# Fitting a helical minibinder to a charged face of a PemK/MazF toxin

How does a small protein hold on to a surface that water already solvates well? That was the problem posed by this site on a bacterial type II toxin-antitoxin system toxin of the PemK/MazF family. The site consisted mostly of loops, with lysines and arginines close to acidic and hydroxyl-bearing side chains. A partner covering such groups has to make up for the water it displaces.

The target had this sequence: MKRGDIIKAISAKEYGKPRPSLVVQANSFEGLKSVVICPLTSDLLESSDIRLRIEPNARNGLRLPSNIMIDKVSTIPRARCREVIGKVDELTLERVAANLSLLLGLGD

The starting minibinder, 75 residues long, had this one: MSKYEKVVAAFKKGAEYVKKQKSPKLLRDFEKYMYEEAEKVGEGDEILSWKLWDRADTIADELDDAFAGVDEENQ

Modelled complex:
Amino acid sequence: MKRGDIIKAISAKEYGKPRPSLVVQANSFEGLKSVVICPLTSDLLESSDIRLRIEPNARNGLRLPSNIMIDKVSTIPRARCREVIGKVDELTLERVAANLSLLLGLGD
Amino acid sequence: MSKYEKVVAAFKKGAEYVKKQKSPKLLRDFEKYMYEEAEKVGEGDEILSWKLWDRADTIADELDDAFAGVDEENQ
Repeated sequence: MKRGDIIKAISAKEYGKPRPSLVVQANSFEGLKSVVICPLTSDLLESSDIRLRIEPNARNGLRLPSNIMIDKVSTIPRARCREVIGKVDELTLERVAANLSLLLGLGD
Repeated sequence: MSKYEKVVAAFKKGAEYVKKQKSPKLLRDFEKYMYEEAEKVGEGDEILSWKLWDRADTIADELDDAFAGVDEENQ
């Protein structure tokens, strides 16, 4: 499981379903018991710079057009990171990094 | 309206009501209702099931956030 992978993340919620999620954690931190992810949604509301559109393709393994929810970046236990279904391209990772920097105020 | 749009409209309407009631029990009951309805309505249609669940989960997160600030004042 590497940065740029799309994985199925399992919720602790009783009614949760596995959610496609983008691994944004740097690979040098893969020894941690937590993984930093941005969840994906197929709710395509036109919102802001913090929701990044991604179209399904063979490489990323998505079945529906989705938004990467930058504003919902979080950590989850590694044990809740299930199968890798695909990976995003370098351009997408660059856009995600830029939006995360904006969200976190790193360019202030 | 499509089946998806009808159900999502009901979720949004219920979420507005739940937010106004400021009841943690009603919140939990409504979230359970949304997840169960998504599964029931989406039975036999994997895409519809996922889309409804995804929307329910997003609304649930928004409701949880709204109640975090309220719980200090009403608990």

All the structures were predictions, and every change in binding was a computational model's judgment of those structures, with nothing measured. A script chose the substitutions, and each trial was built on and compared with the best design so far, which we will call the reference. At the start, the binder's helix 3 supplied most of the contacts, while helix 2 rested against the target's Tyr15.

## The middle of helix 3

Trial 1 changed the binder's Thr58 to Glu, at a position that only grazed the target's Thr41. The design ranked worse than the reference. It could not be placed on the target with confidence, so the cause remained uncertain, although repulsion from the target's nearby Asp43 was one possibility.

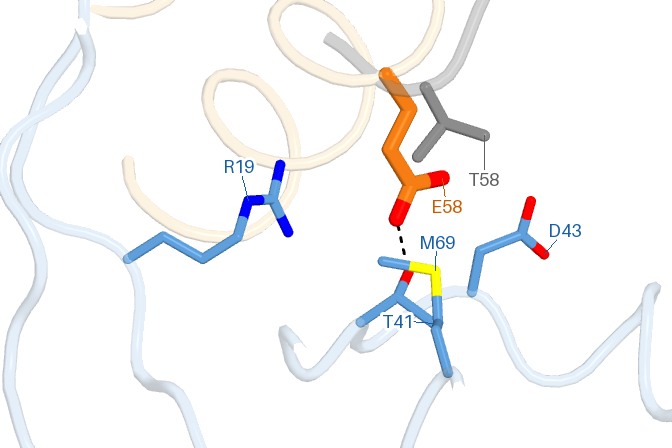
Thr58 to Glu, with the old side chain in gray, the new one in orange, and target residues Arg19, Thr41, Asp43 and Met69 in blue. These views use one predicted model apiece and draw its polar contacts as dashes; the text counts only contacts that most of the models share.

One helical turn back, trial 2 changed Asp54 to His. The aspartate had formed a salt bridge with the target's Arg19 and hydrogen bonds to its Thr41 and the backbone of its Ser42. The predicted effect was strongly negative. No reliable pose emerged, but a bulkier, mostly neutral ring would presumably struggle to replace a compact carboxylate among those partners.

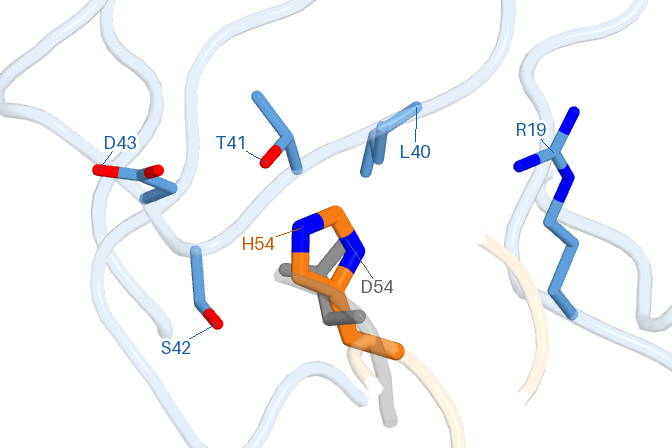
Asp54 to His, shown with target residues Arg19, Thr41, Ser42 and Asp43.

Another turn back, trial 3 changed Trp50 to Asp. The tryptophan had lain against the target's Arg19 and Pro20 and hydrogen-bonded to its Ser42. This substitution was expected to enhance affinity, and the design became the reference. Asp50 formed salt bridges with the target's Lys17, Arg19 and Arg63, suggesting that this basic cluster was better served by a negative charge than by an aromatic ring.

Contacts also shifted along the helix. The binder's Thr58 gained a hydrogen bond to target Asp43, and its Asp64 paired with target Lys13. Meanwhile, its Asp54 lost the hydrogen bond to Thr41, and its Asp57 lost salt bridges to target Lys13 and Arg19.

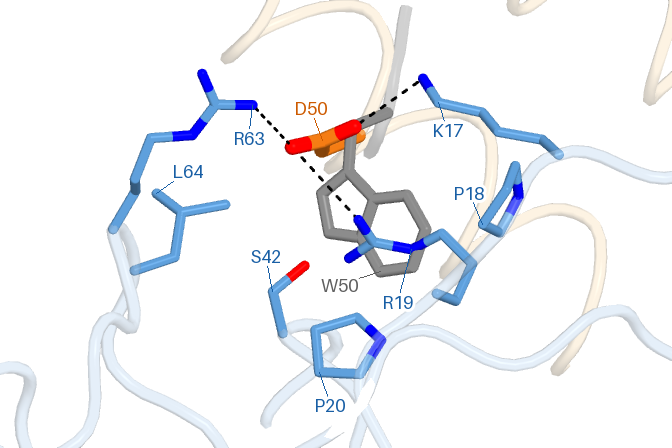
Trp50 to Asp, among target residues Lys17, Arg19, Pro20, Ser42 and Arg63.

## The supporting helices and the patch around target Asp43

Trial 4 took us to helix 1 and changed Ala10 to Lys, where the alanine had no lasting contact with the target. The ranking was essentially unchanged. The lysine found no steady partner either, probably because it lay too far from the site, and it was not kept.

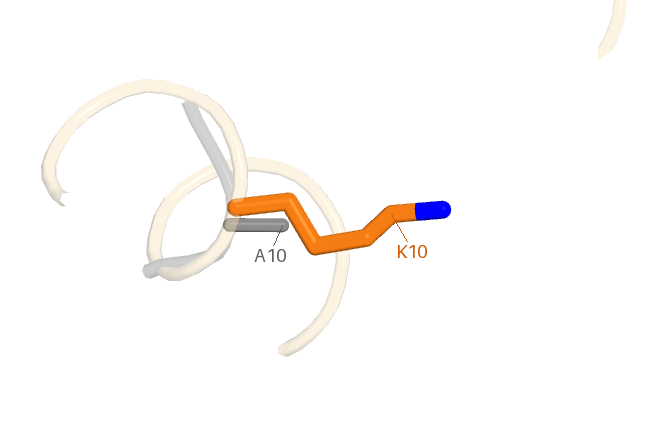
Ala10 to Lys, with no target residue near enough to be drawn.

In trial 5 the substitution was Arg55 to Lys, on helix 3, where the arginine had leaned on the target's Asp43 and formed a salt bridge with it. The variant scored about level with the reference, which stayed in place. Lysine reproduced both interactions, so either positive side chain appeared adequate.

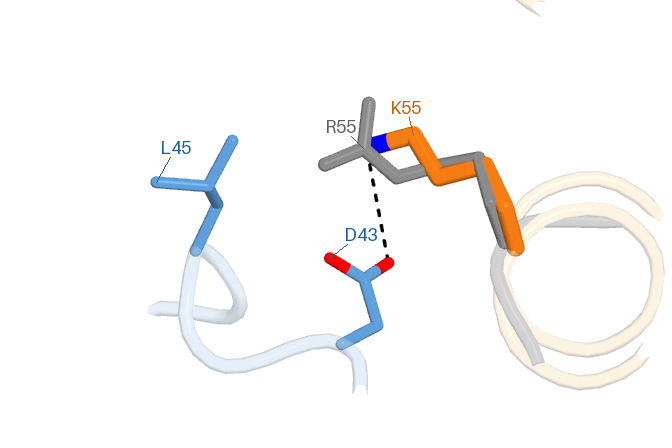
Arg55 to Lys, beside target residues Asp43 and Leu45.

Trial 6 changed Glu31 to Gln on helix 2, where the glutamate had just brushed the target's Lys13. The predicted effect was neutral, and Glu31 remained. Glutamine made no persistent contact, which suggested that the original touch had contributed little.

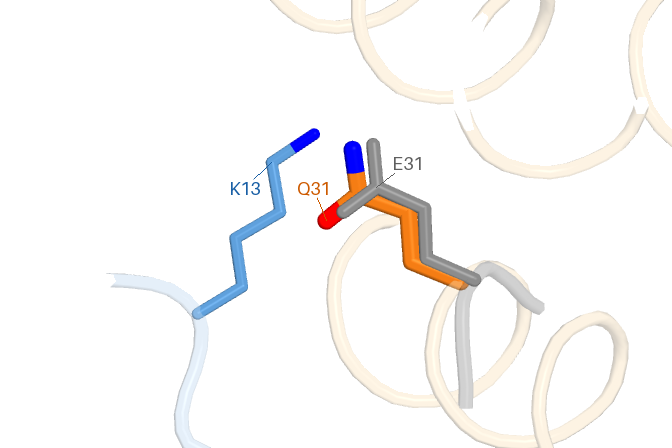
Glu31 to Gln, shown with the target's Lys13.

Trial 7 returned to the salt bridge with target Asp43 and changed the binder's Arg55 to His. This was expected to hurt binding. Histidine still lay against Asp43 and hydrogen-bonded to it, but the salt bridge was gone. Taken with the lysine result, this pointed to positive charge on a long side chain as the useful feature.

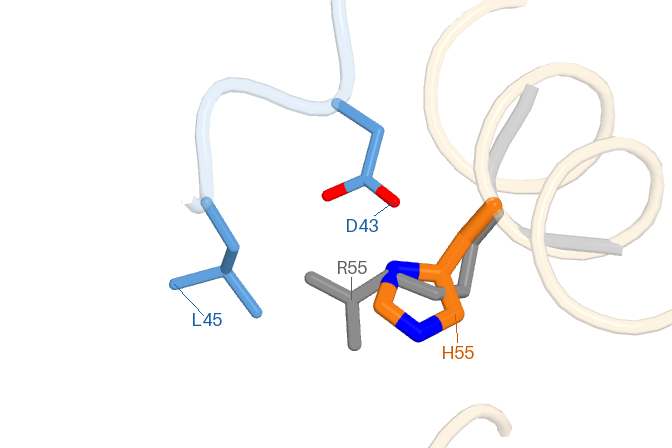
Arg55 to His, beside target residues Asp43 and Leu45.

Trial 8 changed Thr58 to Val, replacing the hydroxyl that now hydrogen-bonded to the target's Asp43 with a methyl group. The design ranked about the same and was not adopted. Valine nestled against the target's Asp43 and Glu46, so the hydrogen bond seemed dispensable. Given the earlier glutamate result, a small, uncharged residue appeared to suit this acidic neighborhood.

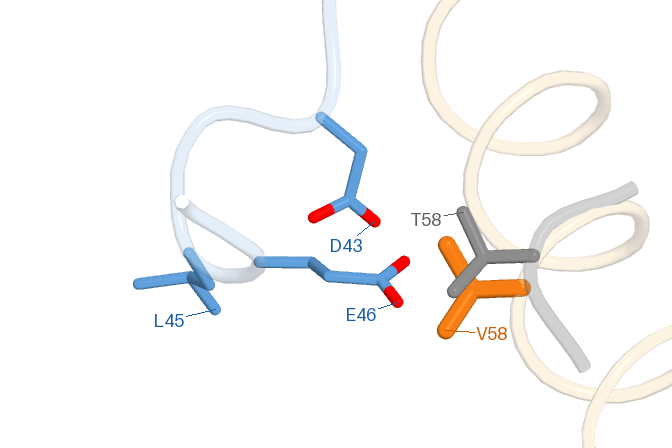
Thr58 to Val, with target residues Asp43, Leu45 and Glu46.

## The start of helix 3, facing target Lys17, Arg63 and Leu64

The binder had a Glu46 of its own, which formed a salt bridge with the target's Arg63. Trial 9 changed this Glu46 to Arg, and the variant scored far below the reference. Its placement on the target became uncertain. The likely explanation was that reversing the charge turned an attraction into a repulsion.

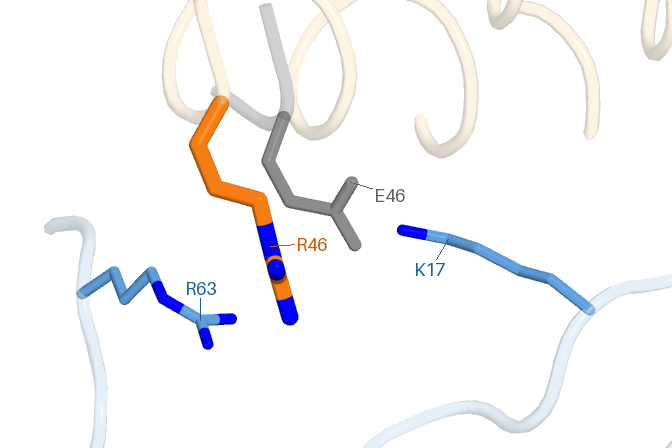
The binder's Glu46 to Arg, with target residues Lys17 and Arg63.

Trial 10 combined Tyr4 to His, Ser49 to Asp and Asp54 to Pro. Tyr4, on helix 1, had made only glancing contact with target Asp43, and Ser49 had hydrogen-bonded to target Lys17. Asp54 had paired with the target's Arg19, touched its Thr41 and Ser42, and hydrogen-bonded to that serine's side chain and backbone.

Together, the substitutions were expected to reduce affinity greatly, and they left no trustworthy pose to inspect. Proline was a natural suspect, since it removed the carboxylate and tends to disrupt helices, but the trial could not assign blame to any one change.

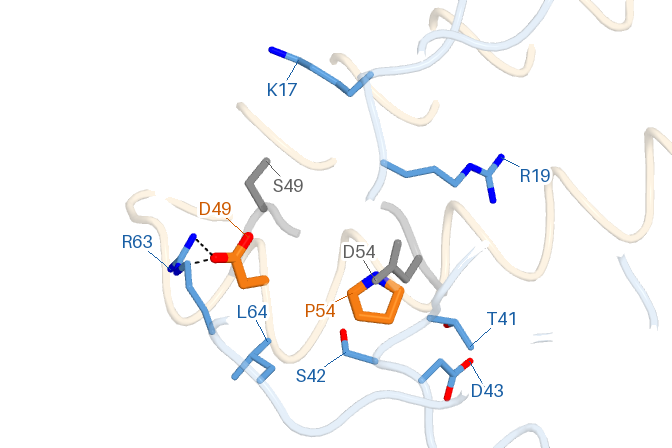
Asp54 to Pro and Ser49 to Asp, with target residues including Lys17, Arg19, Thr41, Ser42 and Arg63.

Trial 11 changed Lys51 to Trp, where the lysine had rested on the target's Leu64. The ranking hardly moved, and Lys51 stayed. Despite its size, tryptophan only skimmed the target's Ser42 and Leu64. Elsewhere, binder Glu39 met target Lys17, binder Asp57 paired with target Lys13, and binder Arg55 traded its salt bridge for a hydrogen bond to the backbone of target Ser42. These gains and losses may have cancelled out.

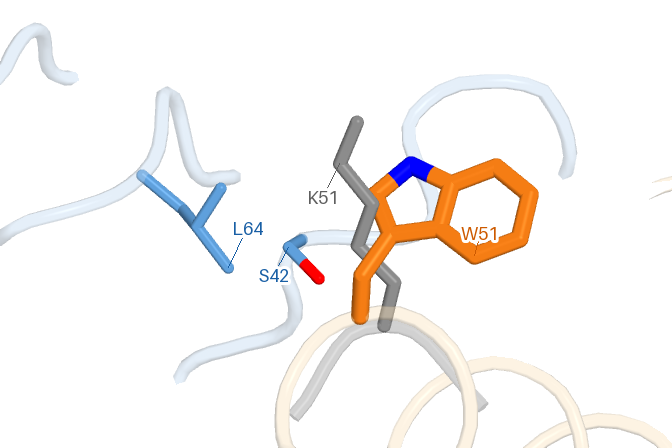
Lys51 to Trp, near target residues Ser42 and Leu64.

In trial 12, the binder's partner for target Arg63 was changed from Glu46 to Lys. The design ranked far worse, with no dependable pose. Arginine and lysine had thus behaved alike here, which implicated the charge reversal more than the shape of either side chain.

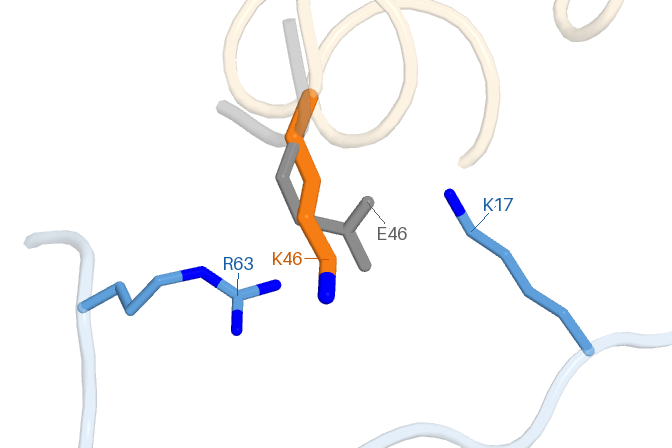
The binder's Glu46 to Lys, with target residues Lys17 and Arg63.

Trial 13 changed Ser49 to Thr, adding a methyl group to the side chain that hydrogen-bonded to the target's Lys17. The predicted effect was negative. Threonine held no steady contact, and binder Asp50 lost its hold on target Arg19, which paired with binder Asp57 instead. The binder's Tyr35 also came away from target Lys13. Perhaps the branched side chain, generally less comfortable in a helix, altered how this segment sat.

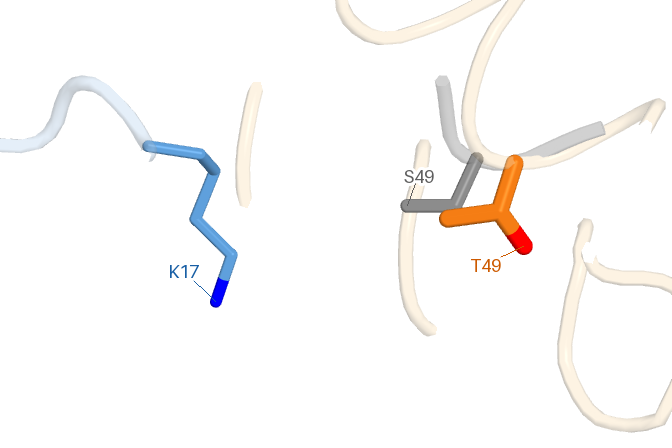
Ser49 to Thr, beside the target's Lys17.

## Helices 2 and 3 along the target's Tyr15 loop

Trial 14 combined Leu27 to Lys, Glu39 to Lys and Arg55 to Lys. On helix 2, Leu27 had lacked any stable target contact and Glu39 had scarcely reached target Lys17, while Arg55 on helix 3 had paired with target Asp43. The combination scored above the reference, and all three substitutions were carried forward.

Lys55 kept the salt bridge, but neither Lys27 nor Lys39 engaged the target steadily. Binder Tyr35 gained contact with target Gly16, while binder Ser49 lost its hydrogen bond and binder Asp50 its close packing against target Arg19. These contacts did not explain the gain. Arg55 to Lys had been neutral alone, so the helix 2 changes or the combination were probably responsible.

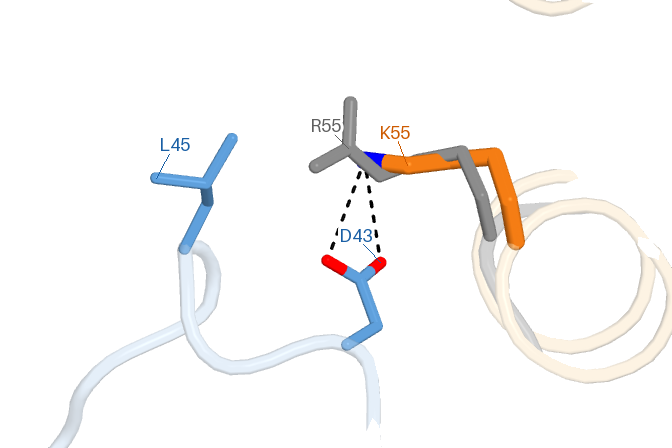
Arg55 to Lys, shown with target residues Asp43 and Leu45.

Trial 15 changed Trp53 to Phe on helix 3, where the indole had covered the target's Gly16 and Lys17. The substitution was expected to help, and this design became the reference. Phenylalanine covered the same residues. The hydrogen bond from Ser49 to target Lys17 returned, as did the packing of Asp50 against target Arg19, although binder Glu46 and Asp54 lost some packing. The smaller ring may have let its neighbors settle closer to the basic cluster.

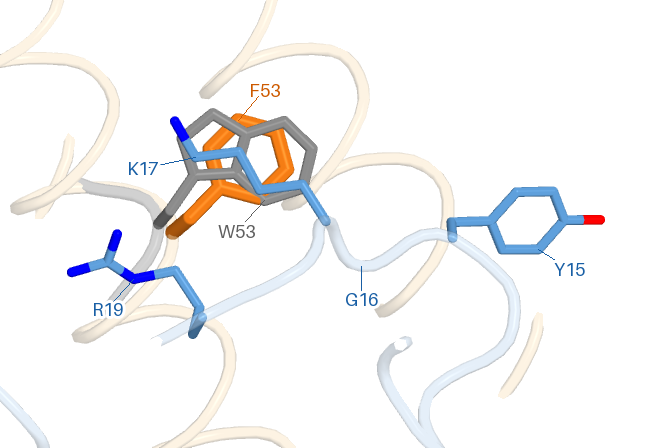
Trp53 to Phe, with target residues Tyr15, Gly16, Lys17 and Arg19.

## Helix 3 along the target's Ser42 to Glu46 loop

Trial 16 changed the binder's Glu62 to Lys, where the glutamate had sat near the like charge of the target's Glu46. No appreciable change in affinity was predicted, so Glu62 was retained. The lysine did form a salt bridge with that target glutamate. Possibly water screened this pair enough that neither repulsion nor attraction counted for much.

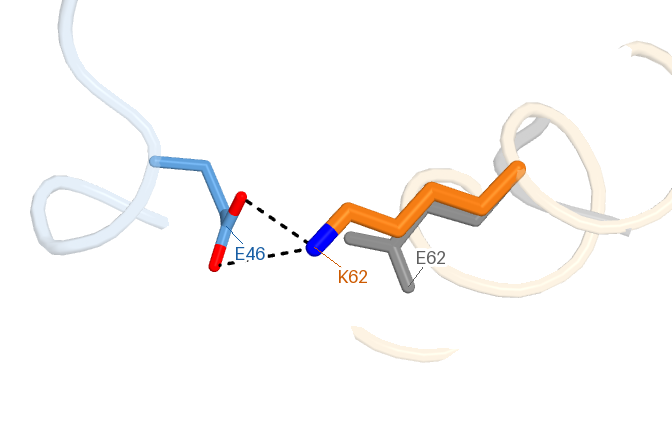
Glu62 to Lys, beside the target's Glu46.

Trial 17 changed Asp54 to Asn, exchanging the carboxylate that engaged the target's Arg19 and Ser42 for an amide of similar size. The variant scored far below the reference. Asparagine preserved the hydrogen bonds to Ser42 but lost the salt bridge. Binder Asp50 also lost its packing against Arg19, and binder Phe53 came off target Gly16. With shape nearly conserved, the missing negative charge was the likeliest cause, consistent with the histidine and proline variants.

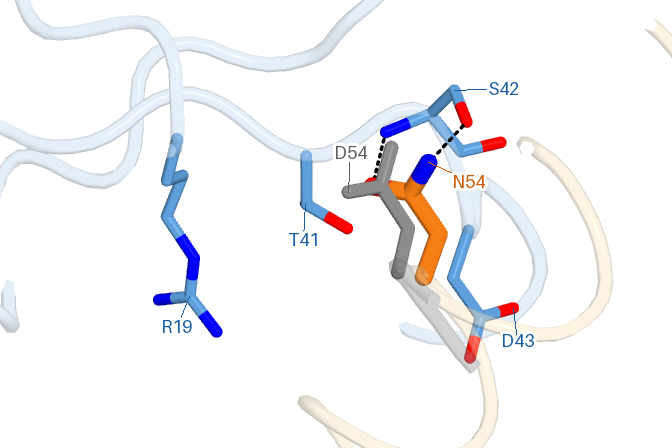
Asp54 to Asn, among target residues Arg19, Thr41, Ser42 and Asp43.

## The interface as a whole

The best design overall came from trial 15. It carried Leu27 to Lys, Glu39 to Lys, Trp50 to Asp, Trp53 to Phe and Arg55 to Lys. It ranked far better than the start, and its interface was predicted with confidence.

Its sequence was: MSKYEKVVAAFKKGAEYVKKQKSPKLKRDFEKYMYEEAKKVGEGDEILSDKLFDKADTIADELDDAFAGVDEENQ

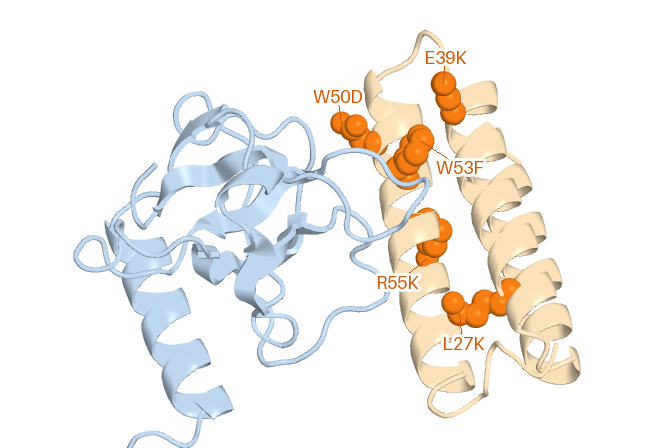
The final complex, with the target in pale blue, the binder in pale orange, and the side chains that differ from the start as orange spheres.

So what did this target want from a binder? Above all, the predictions favored acidic side chains along helix 3: Glu46 facing target Arg63, Asp50 amid target Lys17, Arg19 and Arg63, and Asp54 joining target Arg19 and Ser42. Beside these, they favored lysine or arginine at binder position 55 for target Asp43, phenylalanine over tryptophan at 53, serine at 49, and a small neutral residue at 58.

In the final model, the binder's Lys32 and Tyr35 also lay against target Tyr15, its Ile47 and Lys51 covered target Leu64, and its Asp61 and Asp64 paired with target Lys13. Of these positions, only 51 was tested.

The predictions argued against a positive charge at binder position 46, losing the carboxylate at 54, threonine at 49, histidine at 55 and glutamate at 58. They favored matching charges around the target's basic cluster and its Asp43, whereas a new salt bridge farther along the helix brought no predicted gain.